Target, the nucleoside-triphosphatase GS429_07850 from Natrialbaceae (possibly one domain of it): MTATSNALVTGPPGSGKTTALERSIERLREDGYAVGGLSCPERRRNGERVGFEIVDVASGDRAVMAHVDYDQGPRVGSYRVDVSAVDRLSRRALSTATDAVDCLVIDEIAPMQLESDRFVRETRRALESATPVLAAIKHGSTDGFCEAVRNRADTELFAVEPGTRDALPGTLAAWVESRFRSQSR

Starting design, a 66-residue minibinder: DEIERLRYRMRLLIEAIERVLRRMRRLEERGELTGEERAQLRDRIRHLLRSFASAYREYRAARRRQ

Backbone model:
Amino acid sequence: MTATSNALVTGPPGSGKTTALERSIERLREDGYAVGGLSCPERRRNGERVGFEIVDVASGDRAVMAHVDYDQGPRVGSYRVDVSAVDRLSRRALSTATDAVDCLVIDEIAPMQLESDRFVRETRRALESATPVLAAIKHGSTDGFCEAVRNRADTELFAVEPGTRDALPGTLAAWVESRFRSQSR
Amino acid sequence: DEIERLRYRMRLLIEAIERVLRRMRRLEERGELTGEERAQLRDRIRHLLRSFASAYREYRAARRRQ
Repeated sequence: MTATSNALVTGPPGSGKTTALERSIERLREDGYAVGGLSCPERRRNGERVGFEIVDVASGDRAVMAHVDYDQGPRVGSYRVDVSAVDRLSRRALSTATDAVDCLVIDEIAPMQLESDRFVRETRRALESATPVLAAIKHGSTDGFCEAVRNRADTELFAVEPGTRDALPGTLAAWVESRFRSQSR
Repeated sequence: DEIERLRYRMRLLIEAIERVLRRMRRLEERGELTGEERAQLRDRIRHLLRSFASAYREYRAARRRQ
């Protein structure tokens, strides 16, 4: 079957990927859809970014994923990653919750998250499922998993650009909704 | 924490059922709920209920192991 079940959003840092996904989640929830998945917001101290969290979108449960003050774990940029936190939230949000949600959002498939083999495994499983997935993927990433995701036949790519940025939340929400407007024809 | 995991899953499944029921009510109130849409949403509820029953059986089994 050639029907797409996954939408991938790319763009440089600060381009609006996270905002687009957040607004898409809000619209889908207003329309009665259950949305789960993972988001990874910045953690700031006194206006400075000191790390990242990982958040179960369905429940709001969260943990610190990476922090400048961590002295153990794999290093990504100036942060060390708490792989066990990524493992735990990935299993919860992408496996345990899957059949209880209409759509999964994954923000973002990026080097920190890729330090977790569990995240990779659960993300692959989610992309292979019938559940619609909206994912952000790091612009320009050459990681083999990121390339594999971009090249999936069931996946449509949406680049965030200045000219399309404001329309993208509506486009993504409509794309998800069209998965459920199964055609009686 | 197996028990806590199963409680989390059951809660989400109940919330999903409630969302489908709310959507059905909205469509019916607007005169937009066709027989086909009603059947599709009922099938979705049936699927969610089967998932809940499965989670509940696992929950009961986990309780017995304590």

The site on the target comprised Arg29 to Ala34, a stretch from Asp56 to Asp61, another from Arg91 to Asp102, and Arg181. It mixed charged side chains with small ones such as Ala58, Ala97 and Ala100. Every structure and binding effect described here was computed, not measured. Each step mutated the incumbent, the best binder so far.

## Step 1

Tyr8→Leu and Leu12→Met altered helix 1 of the starting design, which had no reliable pose and thus no assignable contacts. The variant ranked lower. It also lacked a credible pose, leaving the decline unexplained.

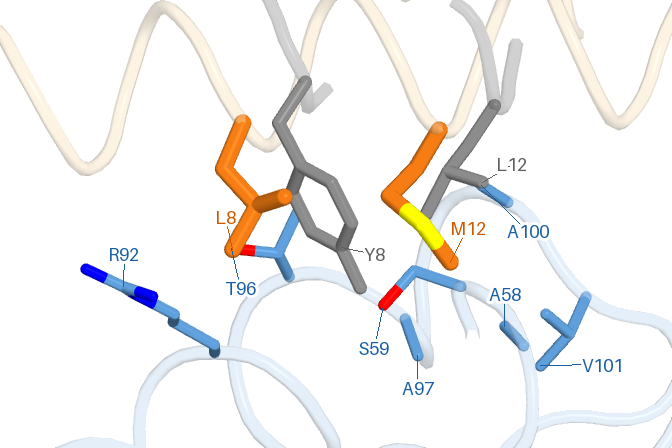
Tyr8→Leu and Leu12→Met with target Ala58, Arg92 and Thr96, with old side chains in gray, new ones in orange and target residues in blue. Here and below, any dashes link polar atoms that lie close in one sampled model; the description keeps to bonds found in a majority of the models.

## Step 2

Arg11→Lys and Leu12→Ile replaced helix 1 residues with no established partners. The ranking hardly moved. Ile12 lay against target Ala58 and Ala100, and Lys11 grazed target Ser59, but neither was kept.

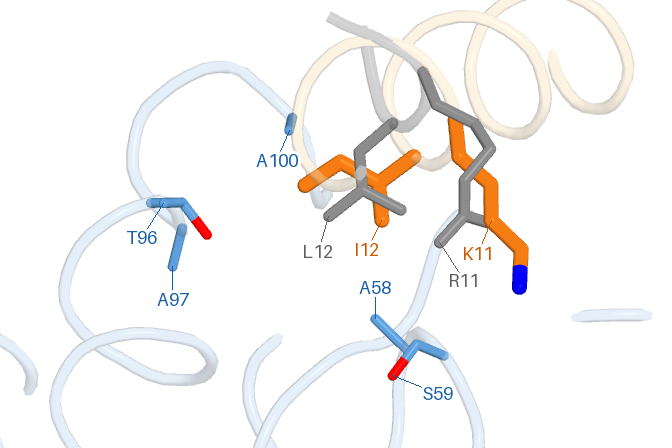
Arg11→Lys and Leu12→Ile with target Ala58, Ser59 and Ala100.

## Step 3

Tyr8→Asn and Arg26→Lys, both in helix 1, again had no known contacts to disturb. This pair scored below the incumbent. No dependable pose emerged to show why.

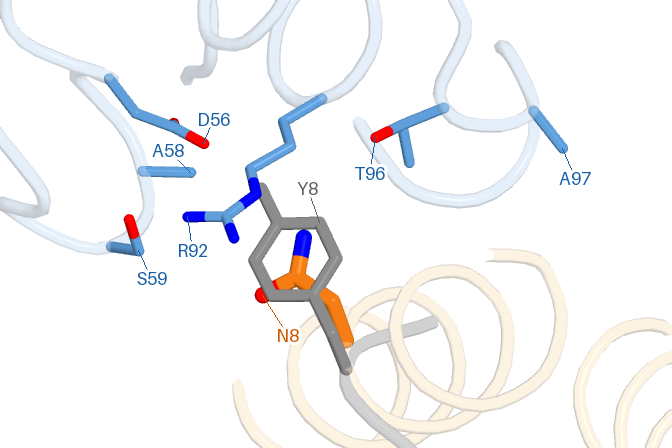
Tyr8→Asn with target Asp56, Arg92 and Thr96.

## Step 4

Arg5→Asp reversed a charge in the still unplaced helix 1, and Val20→Ser added polarity farther along. Predicted affinity was far higher, and this became the incumbent. Asp5 formed salt bridges with target Arg91 and Arg92 and rested on Thr96, while Ser20 only brushed target Gly32. Turning repulsion into attraction was the likely reason, although neither mutation was tested alone.

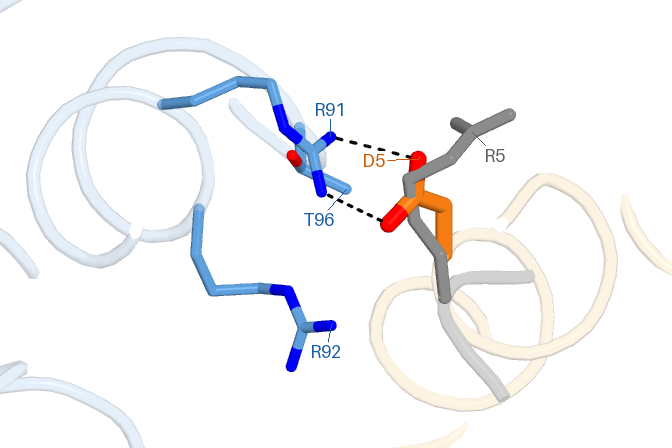
Arg5→Asp with target Arg91, Arg92 and Thr96.

## Step 5

Leu48→Met changed a helix 2 residue with no lasting hold on the target. The variant ranked about level and was set aside. Met48 found no partner either, though binder Ser51 gained a hydrogen bond to target Asp99.

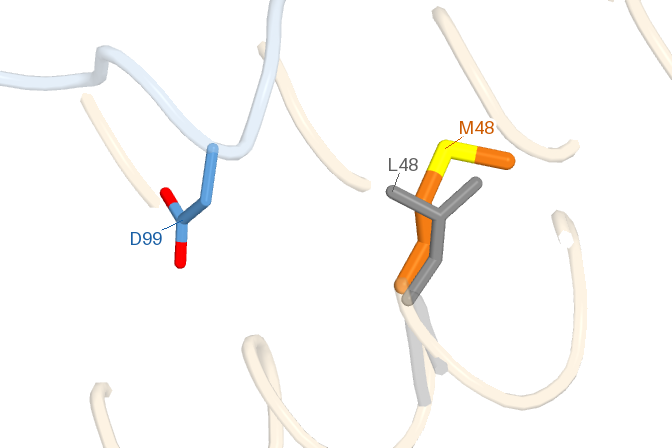
Leu48→Met with target Asp99.

## Step 6

Asp5→Glu lengthened the acid paired with target Arg91 and Arg92. Tyr8→Ser removed a ring that hydrogen-bonded to target Asp56 and packed against it, Arg92, Thr96 and Ala97. The calculation strongly disfavored the pair, and the pose became unreliable. Glutamate preserved the charge, so losing the ring was the likelier cause.

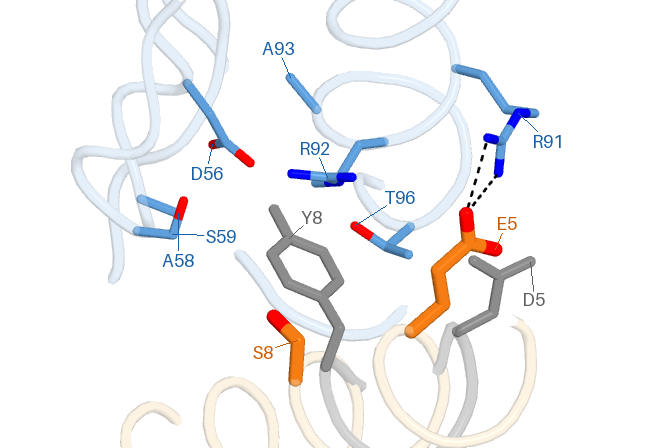
Asp5→Glu and Tyr8→Ser with target Asp56, Arg91, Arg92 and Thr96.

## Step 7

Tyr8→Glu replaced the same ring, while Arg44→Ile, in helix 2, removed a side chain that leaned on target Tyr33 and formed a salt bridge with Asp102. The variant ranked far lower and had no trustworthy pose. Two separate anchors had probably been lost at once.

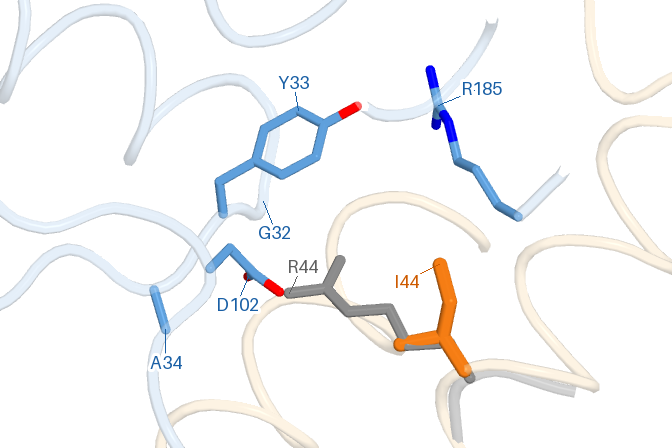
Arg44→Ile, overlaid on the earlier pose, with target Tyr33 and Asp102.

## Step 8

Arg44→Met alone removed the charge facing target Asp102, beside Tyr33. It underperformed in silico. Met44 made no persistent contact, and the binder shifted, trading some helix 1 contacts for others. Since methionine and isoleucine are both uncharged, the salt bridge probably helped hold the pose.

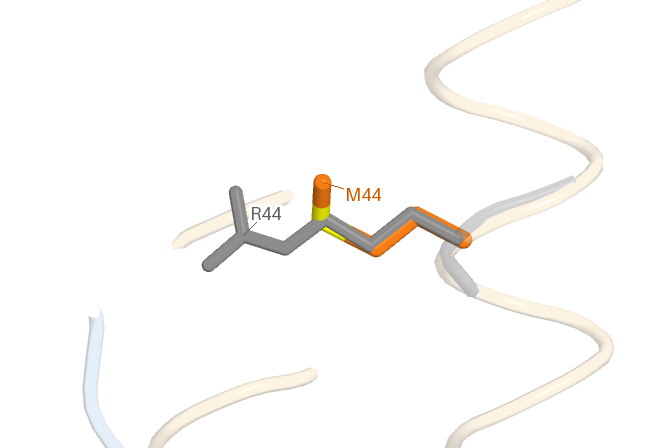
Arg44→Met, with the old binder overlaid on the new pose and no target residue near enough to draw.

## Step 9

Arg22→Lys in helix 1 and His47→Phe in helix 2 replaced residues without stable target contacts. The pair scored above the incumbent and succeeded it. Phe47 packed against target Asp99, while Lys22 had no partner in this model. Added packing was a plausible, though not isolated, cause.

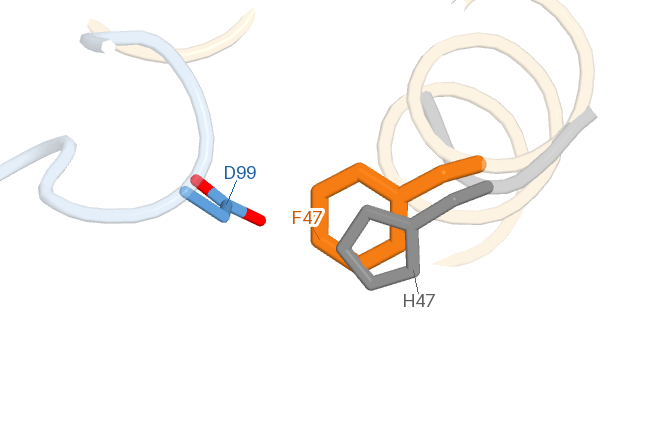
His47→Phe with target Asp99.

## Step 10

Leu13→Tyr enlarged a helix 1 residue resting on target Asp99 and Ala100. The calculation favored it, and it was carried forward. Tyr13 retained that packing and added a hydrogen bond to Asp99, although binder Arg9 lost its salt bridge there amid other small rearrangements. A ring with a hydroxyl apparently suited this partly acidic patch better than leucine.

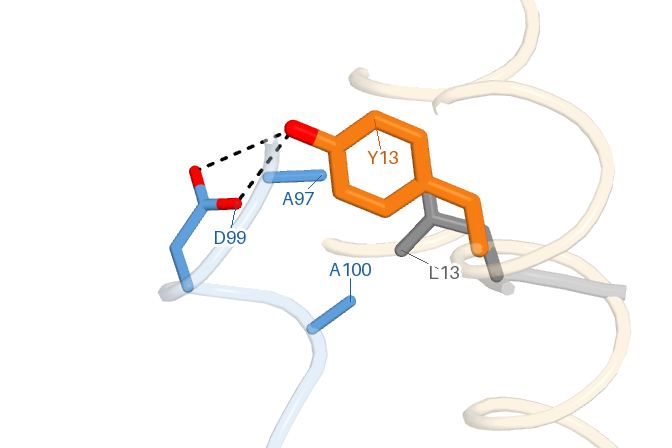
Leu13→Tyr with target Ala97, Asp99 and Ala100.

## Step 11

Lys22→Glu reversed a residue that by now hydrogen-bonded to the backbone of target Arg29 and touched Glu30 and Gly32. Glu37→Phe removed helix 2's salt bridge to target Arg181. Predicted affinity was lower. Neither replacement held a contact, and Glu32 in the binder's loop also lost Arg181. Poorer charge matching at either position could have been responsible.

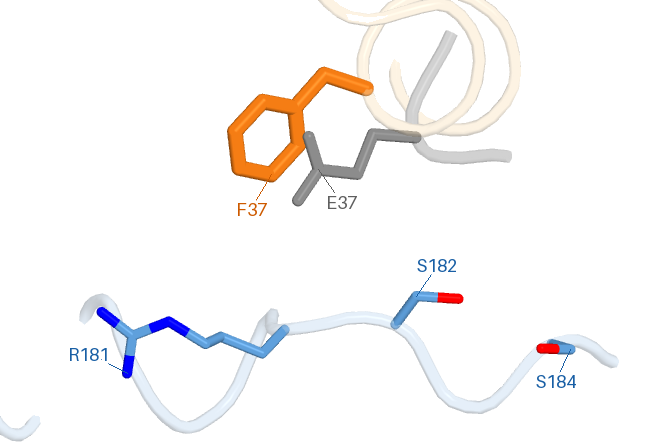
Glu37→Phe with target Arg181, Ser182 and Ser184.

## Step 12

Leu12→Ile reshaped a residue lying on target Ala58 and Ala97. Arg19→Ala trimmed one that covered target Gly32 to Ala34 and hydrogen-bonded to the Arg29 backbone, close to that residue's positive charge. The variant outperformed the incumbent in silico and replaced it. Ile12 kept the same partners, Ala19 touched only Ala34, and binder Leu48 reached target Ala100. Relief of repulsion may have outweighed the lost contacts, though Ile12 could also have contributed.

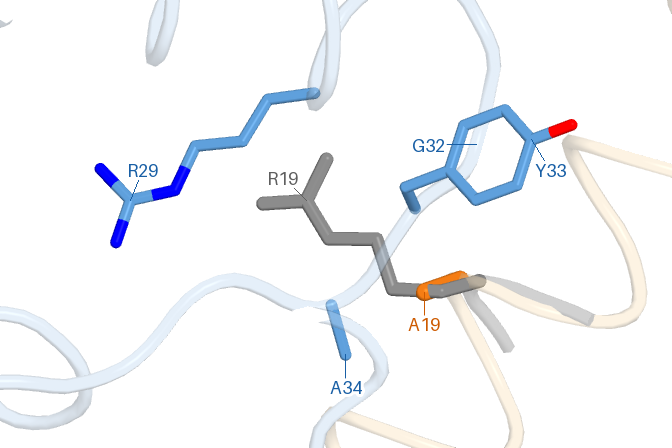
Arg19→Ala with target Arg29, Gly32, Tyr33 and Ala34.

## Step 13

Ala19→Gly removed the methyl on target Ala34, and Arg23→Asn shortened a helix 1 residue that lay on target Gly32 and Tyr33 and paired with Asp102. The result ranked lower. Gly19 merely skimmed Gly32, while Asn23 kept the packing and hydrogen-bonded to Tyr33 but lost the salt bridge. Binder Arg26 and Arg30 also lost their bridges to target Glu30 and Asp31, with Arg26 turning to Glu177. Those losses, or glycine's poor helix propensity, could explain the drop.

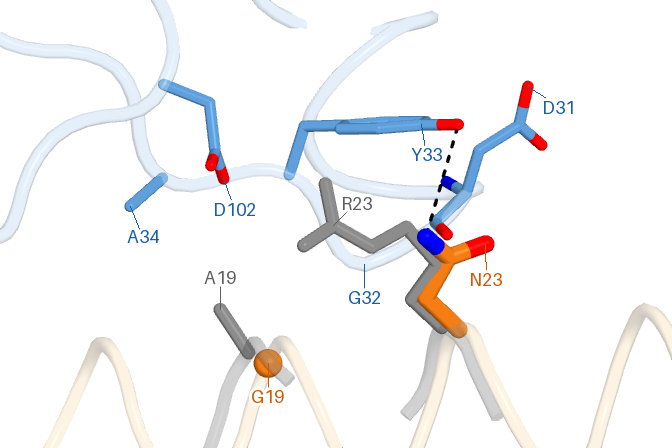
Ala19→Gly and Arg23→Asn with target Gly32, Tyr33, Ala34 and Asp102.

## Step 14

Ala16→Ser added a hydroxyl where helix 1 met target Ala100, and Arg60→Lys changed a helix 2 residue with no regular partner. The pair scored level with the incumbent, which stayed. Ser16 hydrogen-bonded to the Ala100 backbone, but binder Arg11 lost its salt bridge to target Asp61.

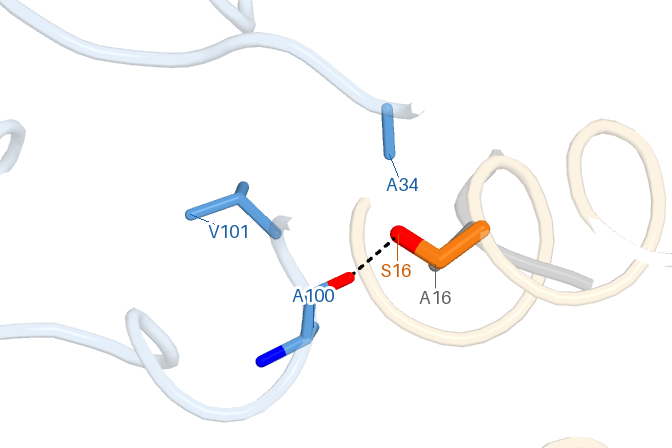
Ala16→Ser with target Ala34, Ala100 and Val101.

## Step 15

Arg9→Lys altered a residue lying along target Thr96 and Ala97, and Ser20→Thr one at the fringe of target Gly32. Predicted affinity was essentially unchanged, and neither was adopted. Both kept the same contacts, as suited such conservative swaps.

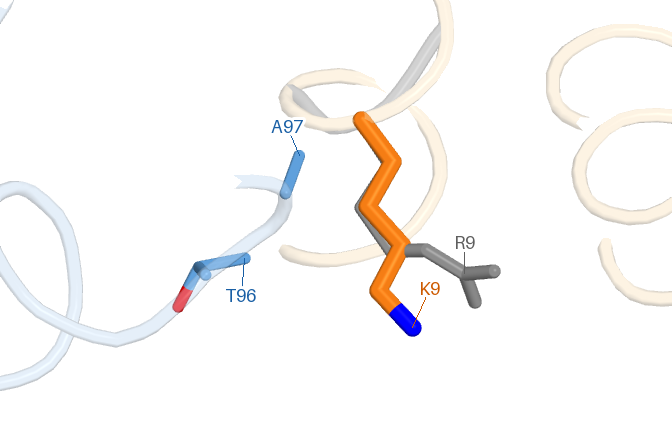
Arg9→Lys with target Thr96 and Ala97.

## Step 16

Ala16→Ser returned, opposite target Ala100, with Gln40→Ile at a helix 2 position lacking firm contacts. The calculation showed no real preference, so the incumbent remained. Ser16 again bonded to the Ala100 backbone, and Ile40 found no partner. Burying a hydroxyl perhaps cost as much as its bond returned.

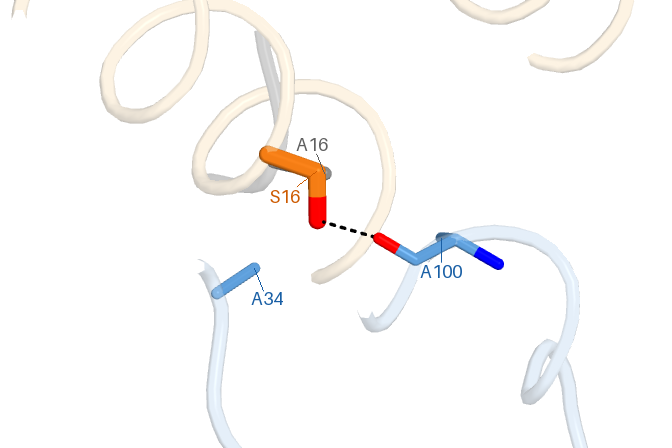
Ala16→Ser with target Ala34 and Ala100.

## Step 17

Arg11→Leu replaced a residue that touched target Ser59 and formed a salt bridge with Asp61. It ranked alongside the incumbent and was not retained. Leu11 kept only the Ser59 contact, suggesting that the bridge contributed little.

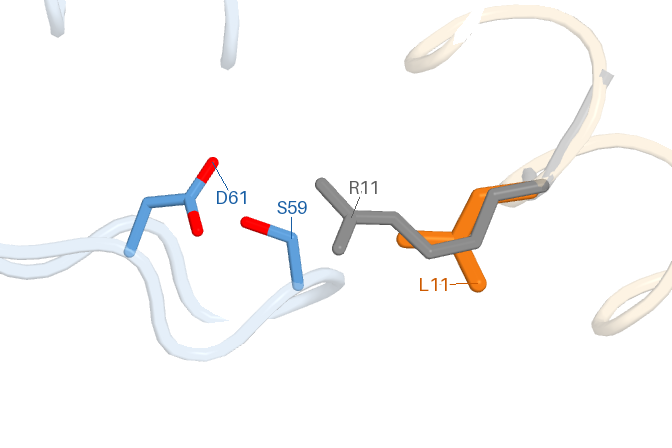
Arg11→Leu with target Ser59 and Asp61.

## What the target wants

The best design was the incumbent from step 12: DEIEDLRYRMRIYIEAIEASLKRMRRLEERGELTGEERAQLRDRIRFLLRSFASAYREYRAARRRQ

It carried Arg5→Asp, Leu12→Ile, Leu13→Tyr, Arg19→Ala, Val20→Ser, Arg22→Lys and His47→Phe. It ranked far higher than the start and had a confidently predicted interface.

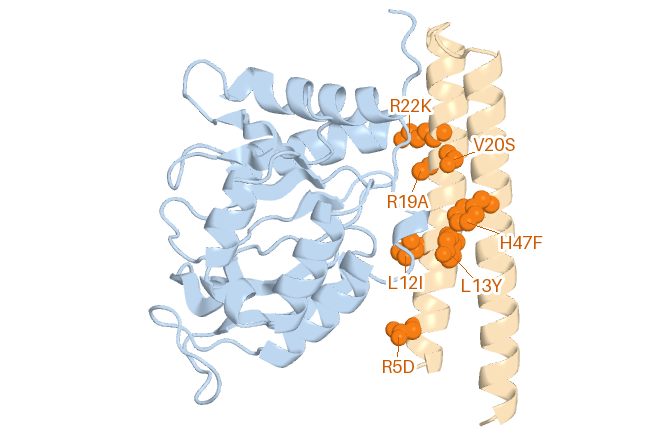
The final complex, with the target pale blue, the binder pale orange and side chains differing from the start as orange spheres.

The predictions favored an interface carried mainly by helix 1, with an acid at binder position 5 facing target Arg91 and Arg92, and Tyr8 reaching target Asp56. Every variant lacking Tyr8 ranked lower, although each carried a second mutation. Over the target's alanines, the preferred design had an aliphatic residue at 12, tyrosine at 13 and small side chains at 16 and 19. Tyr13 and Phe47 both met target Asp99.

Charge matching appeared to secure the rest. Binder Arg23 and Arg44 paired with target Asp102, binder Lys22, Arg26 and Arg30 lined the target's Glu30–Asp31 region, and binder Glu32 and Glu37 engaged target Arg181. Positions 9, 11, 20, 40, 48 and 60 tolerated the swaps tried on the docked binder.

The calculations argued most directly against removing the charge at 44. On evidence from paired mutations, they also discouraged arginine at 5 or 19, glycine at 19, an acid at 22, and giving up Tyr8, Arg23 or Glu37.